Target, an N-acetyltransferase domain-containing protein: MKKNAVEIRPWEESDRPFLRTIYLHARREGWPWLDGSEWQLEDFDADTLGETILVAQADGHRLGFASIAENDNFLHHLFVAPDAQGRGVGAALLEAVQARFTGTGALKCLEKNERALRFYARHGWVQEGHGDAPEGAYLLLHFRKS

Starting binder, an 88-residue minibinder: MKLKKELFDMVFQDDRASVAMALVKEDEKGREIIKEPINFDVKVYKENGKWVLESEEGRIEAKSKEEAKEKVKELYLKKFKEKVKKLQ

Computed backbone of the complex, before any changes:
């Protein structure tokens, strides 16, 4: 198989600077219409409190993360570092998340985020609902384990 | 786009410290954009009663973790900004 395979592991405290930075970056890229002037690195800590965090890495480099409200089978965050795009990192993270679900998984994805919607659809997620949030209109997607 | 501020965070764990940095730029509409995020680890140990941090970019000695953070920020953030200027 390929060299430099992406590994998925539980986070550890030394990941925090990476996690905080990528999270803030992802919010600015994903919600450019929101006033994010008060967003700070430490928002990551509060926003993921009590969640399961998985980190993707290869060749000693952190590539992305996923954060799960595991008791709810809810994928809260999935972000890939800008310099790690196109390496299958998102797919590896999503696969690991799906393996941890004990029932039907769920996530919310903005309607505007067509790339993410196509990504989830390719991996077996289907639309089950919709709603509105301060970030914008979203679709509720489900992943049903076979 | 114009540089607005720098982001810096650093955490010590065991024999390493993790450093993350990024630049915050402002686009023409006044929106903040995070550019050039990077993360790297440095080796950390004690020598002669001082904290020593080593990486390919240099060696830093500090009396405390707080002083180490300040020295790392001063050294590496300056080099990071210089590197980004060259890529423009």
């Amino acid at each position: 198989m390929k060299k430099n395979a992406v590994e998925i592991r539980p986070w550890e405290e030394s990941d925090r600077p990476f996690l905080r930075t990528i999270y803030l970056h992802a919010r600015r890229e994903g919600w450019p219409w929101l006033d994010g002037s008060e967003w700070q690195l430490e928002d990551f800590d509060a926003d993921t409190l009590g969640e399961t965090i998985l980190v993707a890495q290869a060749d000693g480099h952190r590539l992305g993360f996923a954060s799960i409200a595991e008791n709810d089978n809810f994928l809260h965050h999935l972000f890939v570092a800008p310099d790690a795009q196109g390496r299958g990192v998102g797919a590896a993270l999503l696969e690991a998340v799906q393996a941890r679900f004990t029932g039907t998984g769920a996530l919310k994805c903005l309607e505007k985020n067509e790339r993410a919607l196509r990504f989830y659809a390719r991996h077996g997620w289907v639309q089950e609902g919709h709603g509105d949030a301060p970030e914008g209109a979203y679709l509720l997607l489900h992943f049903r384990k076979s | 786009m114009k540089l607005k501020k720098e982001l810096f965070d650093m955490v010590f764990q065991d024999d390493r410290a993790s450093v993350a940095m990024a630049l915050v730029k402002e686009d023409e509409k006044g929106r903040e954009i995070i550019k050039e995020p990077i993360n790297f680890d440095v080796k950390v140990y004690k020598e002669n009663g001082k904290w020593v941090l080593e990486s390919e970019e240099g060696r830093i000695e500090a009396k405390s973790k707080e002083e180490a953070k300040e020295k790392v920020k001063e050294l590496y953030l300056k080099k990071f900004k210089e590197k980004v200027k060259k890529l423009q």

The site is a largely helical target surface, with Pro17, Phe18 and Leu24 among polar residues such as Ser14, Arg20, His25 and Arg28, and with Arg62 on a strand. The binder meets it with three strands. No experimental measurements are used; structures and binding effects are computational predictions. Each mutant is compared with the reference, the best design so far.

K5E+R16K changes binder Lys5 in strand 1 and Arg16 in strand 2, neither in steady contact with the target. On a quick pass, it seems to hurt predicted binding badly. No reliable pose emerges, which the original contacts do not explain.

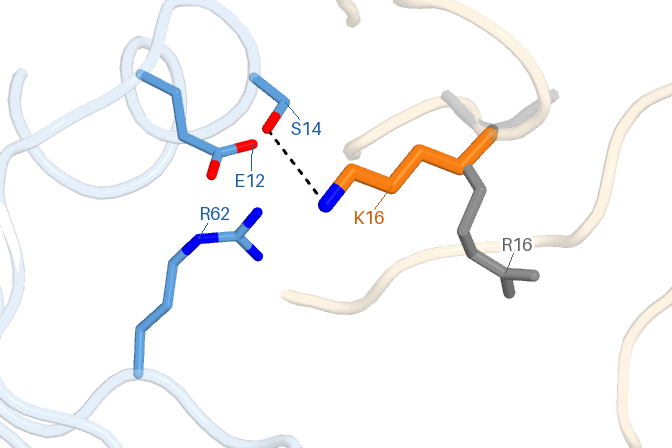
R16K near target Glu12, Ser14 and Arg62, with the old side chain gray, the new one orange and target residues blue. Dashes in these pictures mark polar contacts in a single prediction; the text counts only contacts that most of the models share.

R31E+E32Q+D41E alters strand 3, where Arg31 grazes target Pro32, Glu32 grazes target Arg28, and Asp41 forms a salt bridge with target Arg62. In this mutant, the modelled interaction is greatly weakened, and the binder's placement is uncertain. Glutamate keeps the charge at 41, but its extra length may misalign the bridge.

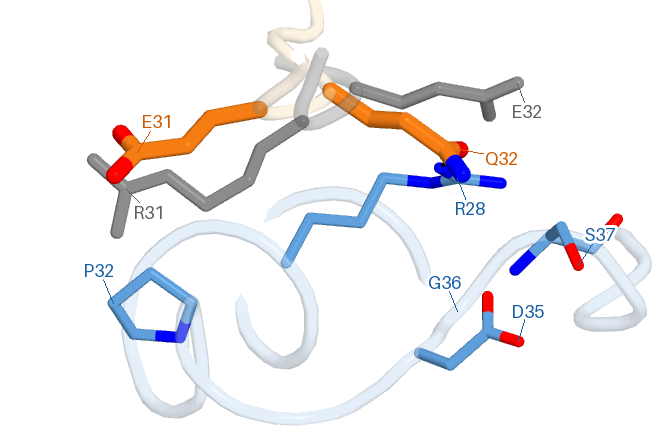
E32Q and R31E with target Arg28 and Pro32.

A20V+R31Y+E32D+P37I revisits binder 31 and 32 and replaces Ala20, which rests on target Pro17, and Pro37, which meets target His25 and Pro82. With these replacements, the complex is predicted to form far less readily. There is no dependable model; crowding by valine at 20 is one possibility.

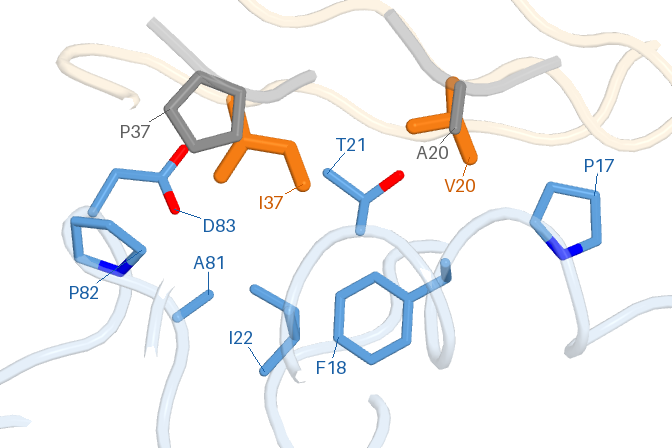
A20V and P37I with target Pro17, Phe18, Thr21 and Pro82.

In Q13D+D14K+S18T+N39I, binder Gln13 and Ser18 start out hydrogen-bonded to target Ser14, loop residue Asp14 has no steady partner, and Asn39 touches target Phe18 and hydrogen-bonds to target Arg62. Predicted binding appears to suffer heavily, with no settled pose. Isoleucine cannot supply asparagine's side-chain hydrogen bond, which may contribute.

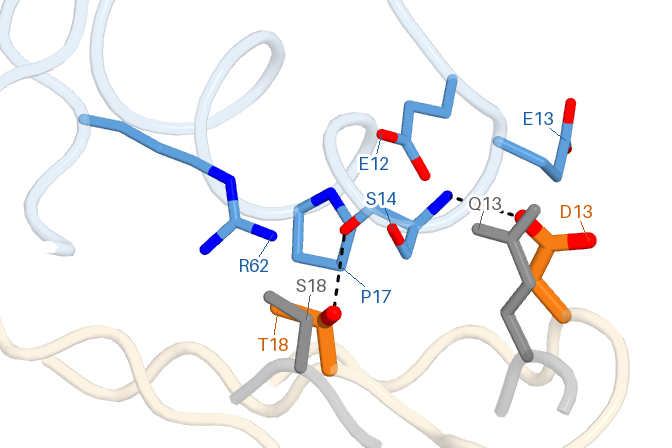
Q13D and S18T with target Glu13, Ser14 and Pro17.

M10I+E32R replaces binder Met10, which skims target Pro17, and Glu32, at the fringe of target Arg28. The computed interaction is much weaker, and docking is uncertain. Arginine facing arginine could repel, though its effect is not isolated.

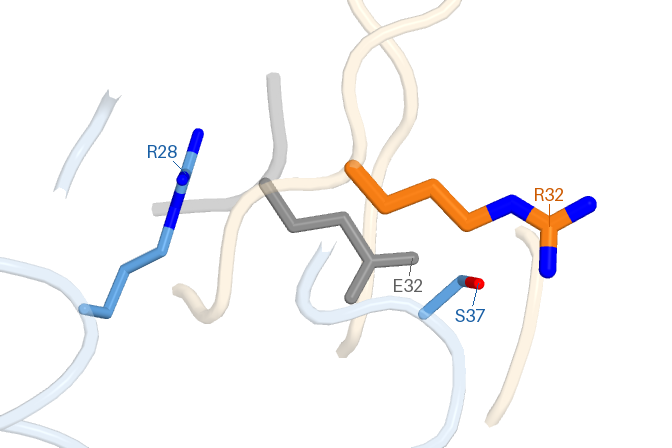
E32R with target Arg28 and Ser37.

K5E+P37L+Y76F replaces binder Pro37, against target His25 and Pro82, along with Lys5 and the helix residue Tyr76, both without steady contacts. The complex is expected to form more readily, and this mutant becomes the reference. Leu37 reaches target Thr21, Ile22, Ala81 and Pro82, while Glu5 and Phe76 have no steady partners. Binder Leu7 gains target Leu24 and binder Arg16 hydrogen-bonds to target Ser14, as Gln13 loses its hold there. Leucine plausibly covers the mostly nonpolar patch better than proline, but the credit is shared.

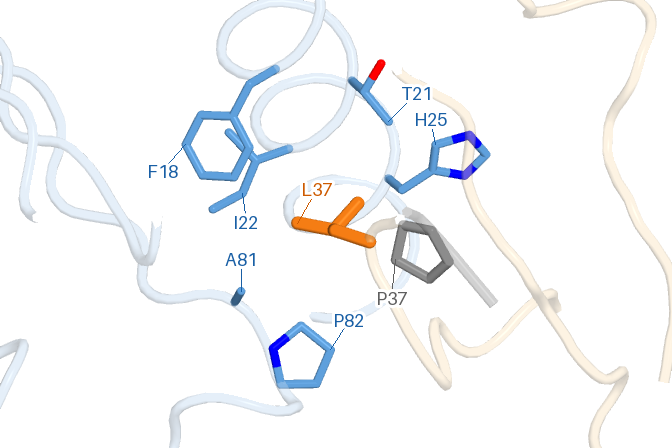
P37L with target Thr21, Ile22, His25, Ala81 and Pro82.

L7M+R31I changes binder Leu7, in strand 1 against target Leu24 and Leu41, and Arg31, now lying on target Pro32. A first look predicts a large loss of binding, without a trustworthy pose. Both new residues are hydrophobic, so shape may matter more than greasiness here.

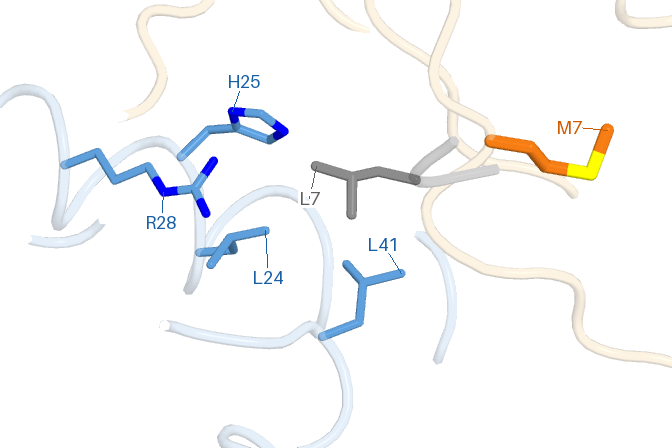
L7M overlaid on the reference pose, with target Leu24, Arg28 and Leu41.

A22Y+N39W puts aromatics in place of binder Ala22, in strand 2 against target His25, and Asn39, which contacts target Phe18 and Arg62. The modelled interaction is sharply weakened. No clear arrangement is found, perhaps because the rings need more room than the interface offers.

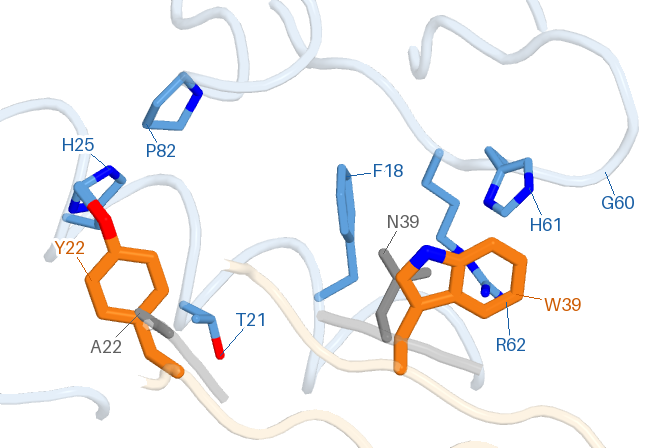
A22Y and N39W with target Phe18, His25 and Arg62.

L7V+A22E+E36D alters binder Leu7 and Ala22, with their leucine and histidine partners, plus Glu36, which sits against the like-charged target Asp83. Complex formation is predicted to be far less favorable, and the pose is unresolved. Valine may fall short of the target leucines, or glutamate may fit poorly in alanine's space.

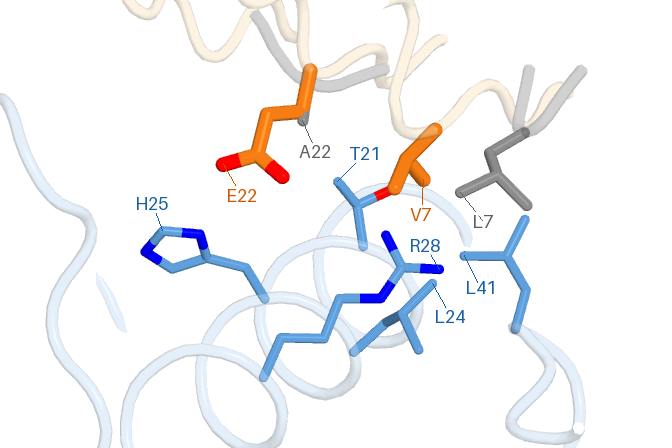
L7V and A22E with target Leu24, His25 and Leu41.

R31V+D41Y replaces binder Arg31, on target Pro32, and Asp41, paired with target Arg62. It seems very harmful to predicted binding. The model gives no firm placement; tyrosine cannot form the salt bridge, a plausible cost.

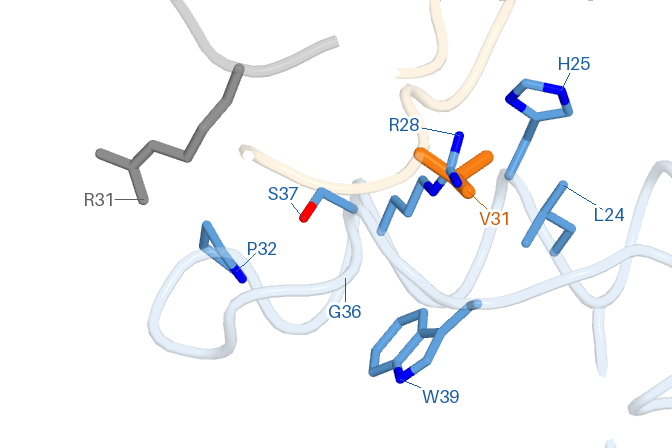
R31V overlaid on the reference pose, with target Arg28, Pro32 and Trp39.

M10I+Q13I+V24T changes marginal contacts: binder Met10 with target Pro17, Gln13 with target Glu13 and Ser14, and Val24 with target His25. The computed interaction is weakened. Ile13 lies against target Glu13, Ile10 has no steady partner, and Thr24 still only brushes the histidine. Binder Glu32 gains contacts, but Leu7 loses target Leu24 and Leu41, and that lost nonpolar packing may outweigh the gains.

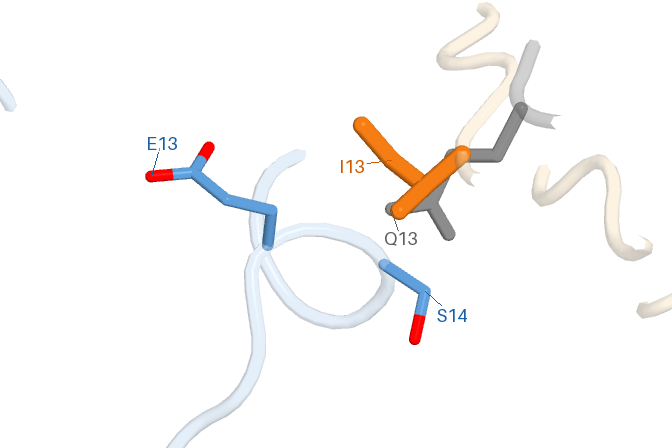
Q13I with target Glu13 and Ser14.

Q13G+D41W removes the side chain of binder Gln13, lightly touching target Glu13 and Ser14, and replaces Asp41, the partner of target Arg62. The complex is expected to form much less readily, with no convincing pose. The salt bridge is again impossible, and glycine may loosen strand 1.

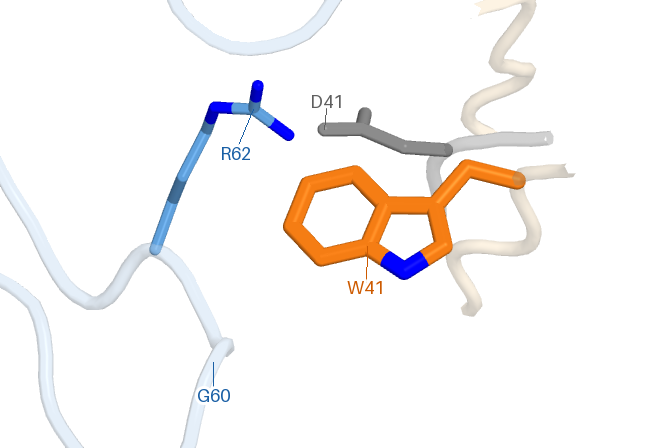
D41W overlaid on the reference pose, with target Gly60 and Arg62.

R16K+N39Q changes binder Arg16, which pairs with target Glu12, hydrogen-bonds to target Ser14 and lies near the like-charged target Arg62, and Asn39, on target Phe18 and Arg62. It seems to help predicted binding and becomes the reference. Lys16 keeps the hydrogen bond and the nearby like charge but loses the salt bridge. Gln39 lies against target His61 and Arg62, hydrogen-bonding to the arginine's side chain and backbone. Glutamine's extra reach is the likelier benefit, though untested alone. The reference now holds both K5E and R16K, so their earlier cost apparently depends on context.

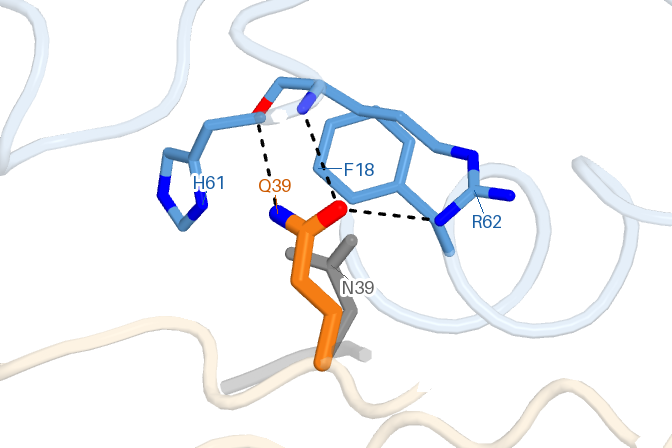
N39Q with target Phe18, His61 and Arg62.

D9V+K16T+S18V+A20H replaces binder Asp9, salt-bridged to target Arg20; Lys16 and Ser18, hydrogen-bonded to target Ser14; and Ala20, against target Pro17 and Phe18. The modelled interaction is drastically weakened and the pose uncertain. The valines cannot keep the polar side-chain links, and histidine may crowd the proline.

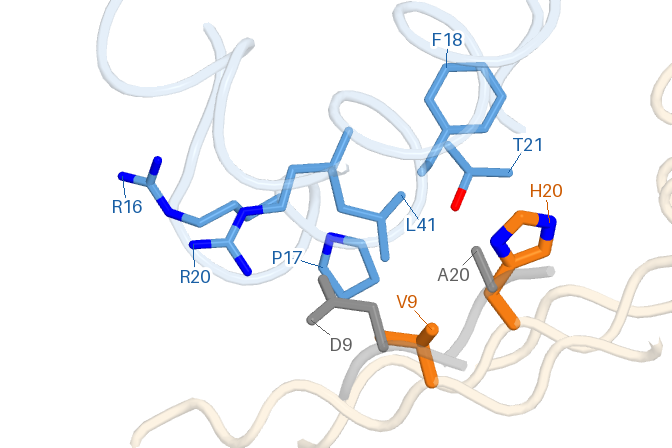
D9V and A20H overlaid on the reference pose, with target Pro17, Phe18 and Arg20.

S18N+M21L+E32R+D41N changes binder Ser18, bonded to the target Ser14 backbone; Met21, grazing target Thr21; and Glu32 and Asp41, now salt-bridged to target Arg28 and Arg62 respectively. The complex is predicted to form far less readily, and no reliable structure results. Losing both acids opposite arginines is a plausible cause.

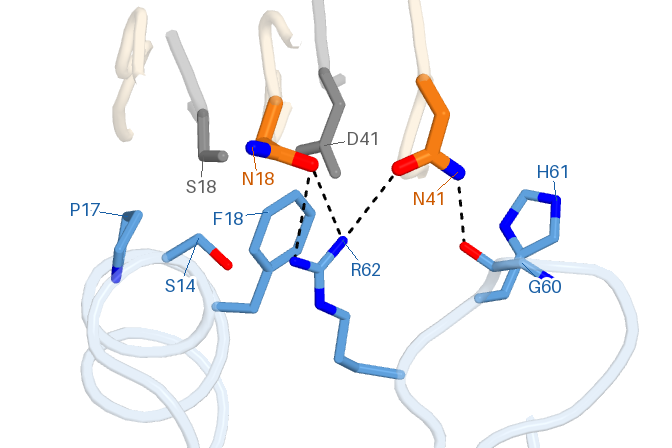
S18N and D41N with target Ser14, Pro17 and Arg62.

Q13V+A68L replaces binder Gln13, against target Glu13, and Ala68, a helix residue without steady target contact. It looks about neutral for predicted binding and is not kept. Val13 touches target Glu13 and Ser14, while Leu68 stays out of contact. Binder Glu5 gains a salt bridge to target Arg28 and Gln39 reaches target Phe18, which binder Ala20 loses. These shifts may roughly cancel.

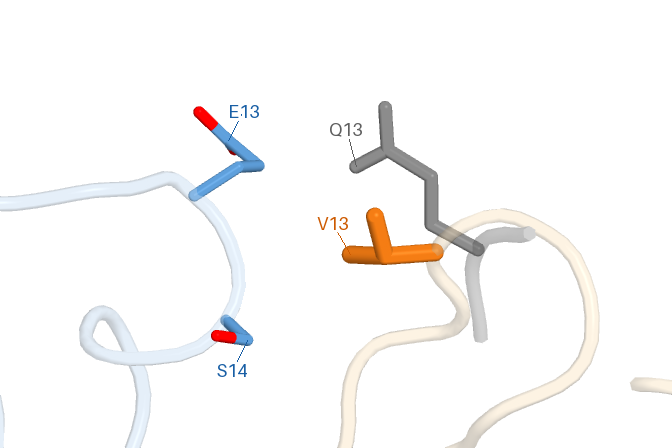
Q13V with target Glu13 and Ser14.

Q13V+K35Y+A68L+F80L repeats that pair and also replaces binder Lys35 in strand 3 and Phe80 in the helix, neither steadily touching the target. The computed interaction is strengthened, making this the reference. Val13, Glu5 and Gln39 gain the same contacts as in the previous mutant; Tyr35, Leu68 and Leu80 have no steady ones. The comparison points to K35Y, F80L or both, perhaps acting through the binder's fold, since the contacts do not explain the gain.

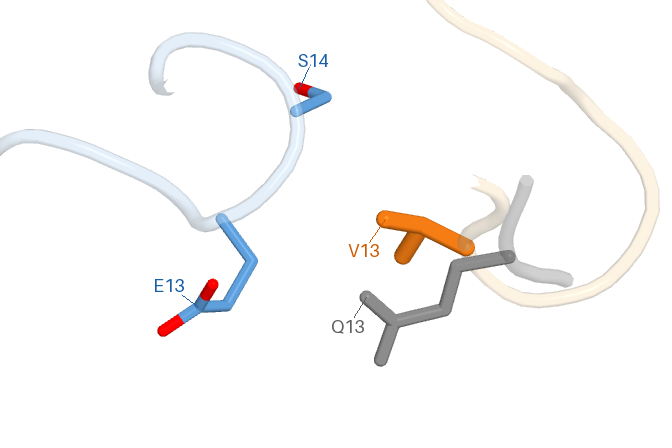
Q13V beside target Glu13 and Ser14.

K16N+S18Y+Q39N changes binder Lys16, now just brushing target Ser14; Ser18, bonded to that serine's backbone; and Gln39, spanning target Phe18, His61 and Arg62. The complex is expected to form much less readily, with no secure placement. Tyrosine may be too bulky at 18, and asparagine gives up reach at 39.

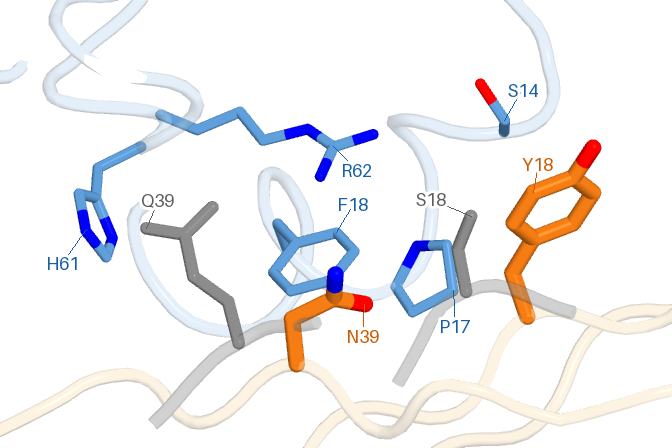
Q39N and S18Y with target Ser14, Phe18, His61 and Arg62.

L37V+D41N replaces binder Leu37, now only lightly touching target Thr21, Ile22 and Asp83, and Asp41, salt-bridged to target Arg62. It seems to hurt predicted binding severely. Val37 grazes only the aspartate, and Asn41 scarcely reaches the arginine. Since asparagine is close to aspartate in shape, lost charge is a likely factor, although the shorter valine may contribute.

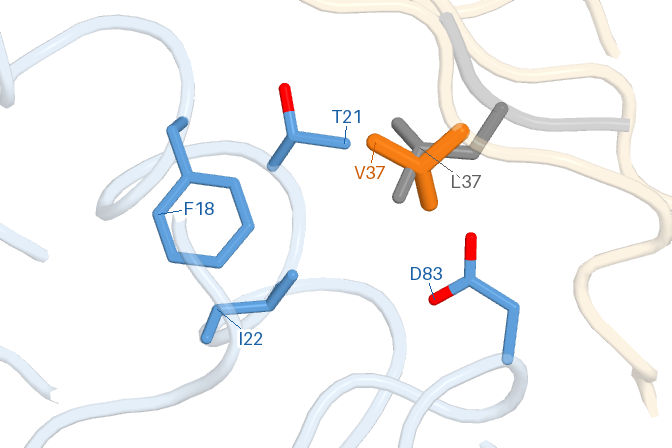
L37V with target Thr21, Ile22 and Asp83.

The best design carries K5E+Q13V+R16K+K35Y+P37L+N39Q+A68L+Y76F+F80L. It is predicted to bind far better than the start, with a confidently modelled interface.

Final sequence: MKLKEELFDMVFVDDKASVAMALVKEDEKGREIIYELIQFDVKVYKENGKWVLESEEGRIEAKSKEELKEKVKELFLKKLKEKVKKLQ

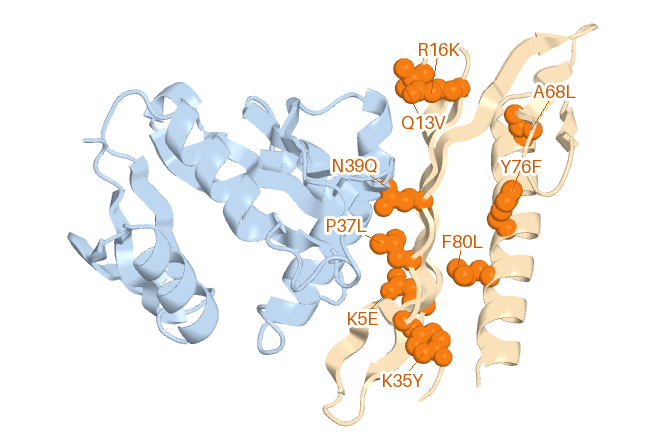
The final complex, target pale blue and binder pale orange, with side chains that differ from the start as orange spheres.

The predictions favor a binder that answers the target's arginines with acids: Asp9 for Arg20, Glu5 and Glu32 for Arg28, and Asp41 for Arg62. Binder Gln39 adds an amide long enough to lie along target His61 and bond to the Arg62 backbone. Between these polar anchors, small binder side chains suit the target helix, with Ser18 bonding to Ser14 and Ala20 resting on Pro17. Nonpolar packing comes from binder Leu7 on target Leu24, Val11 on Pro17, Val13 on Glu13 and Ser14, and Ile34 on His25 and Pro82, with a backbone hydrogen bond to that histidine. Binder Arg31 lies on target Pro32, and leucine is the favored residue at 37 despite its light final contacts.

The predictions disfavor replacing Asp41, putting a positive charge at 32, enlarging 18, 20 or 22, and swapping Leu7 or Arg31 for the residues tried. Every mutant combines replacements, so these preferences for individual positions remain inferences.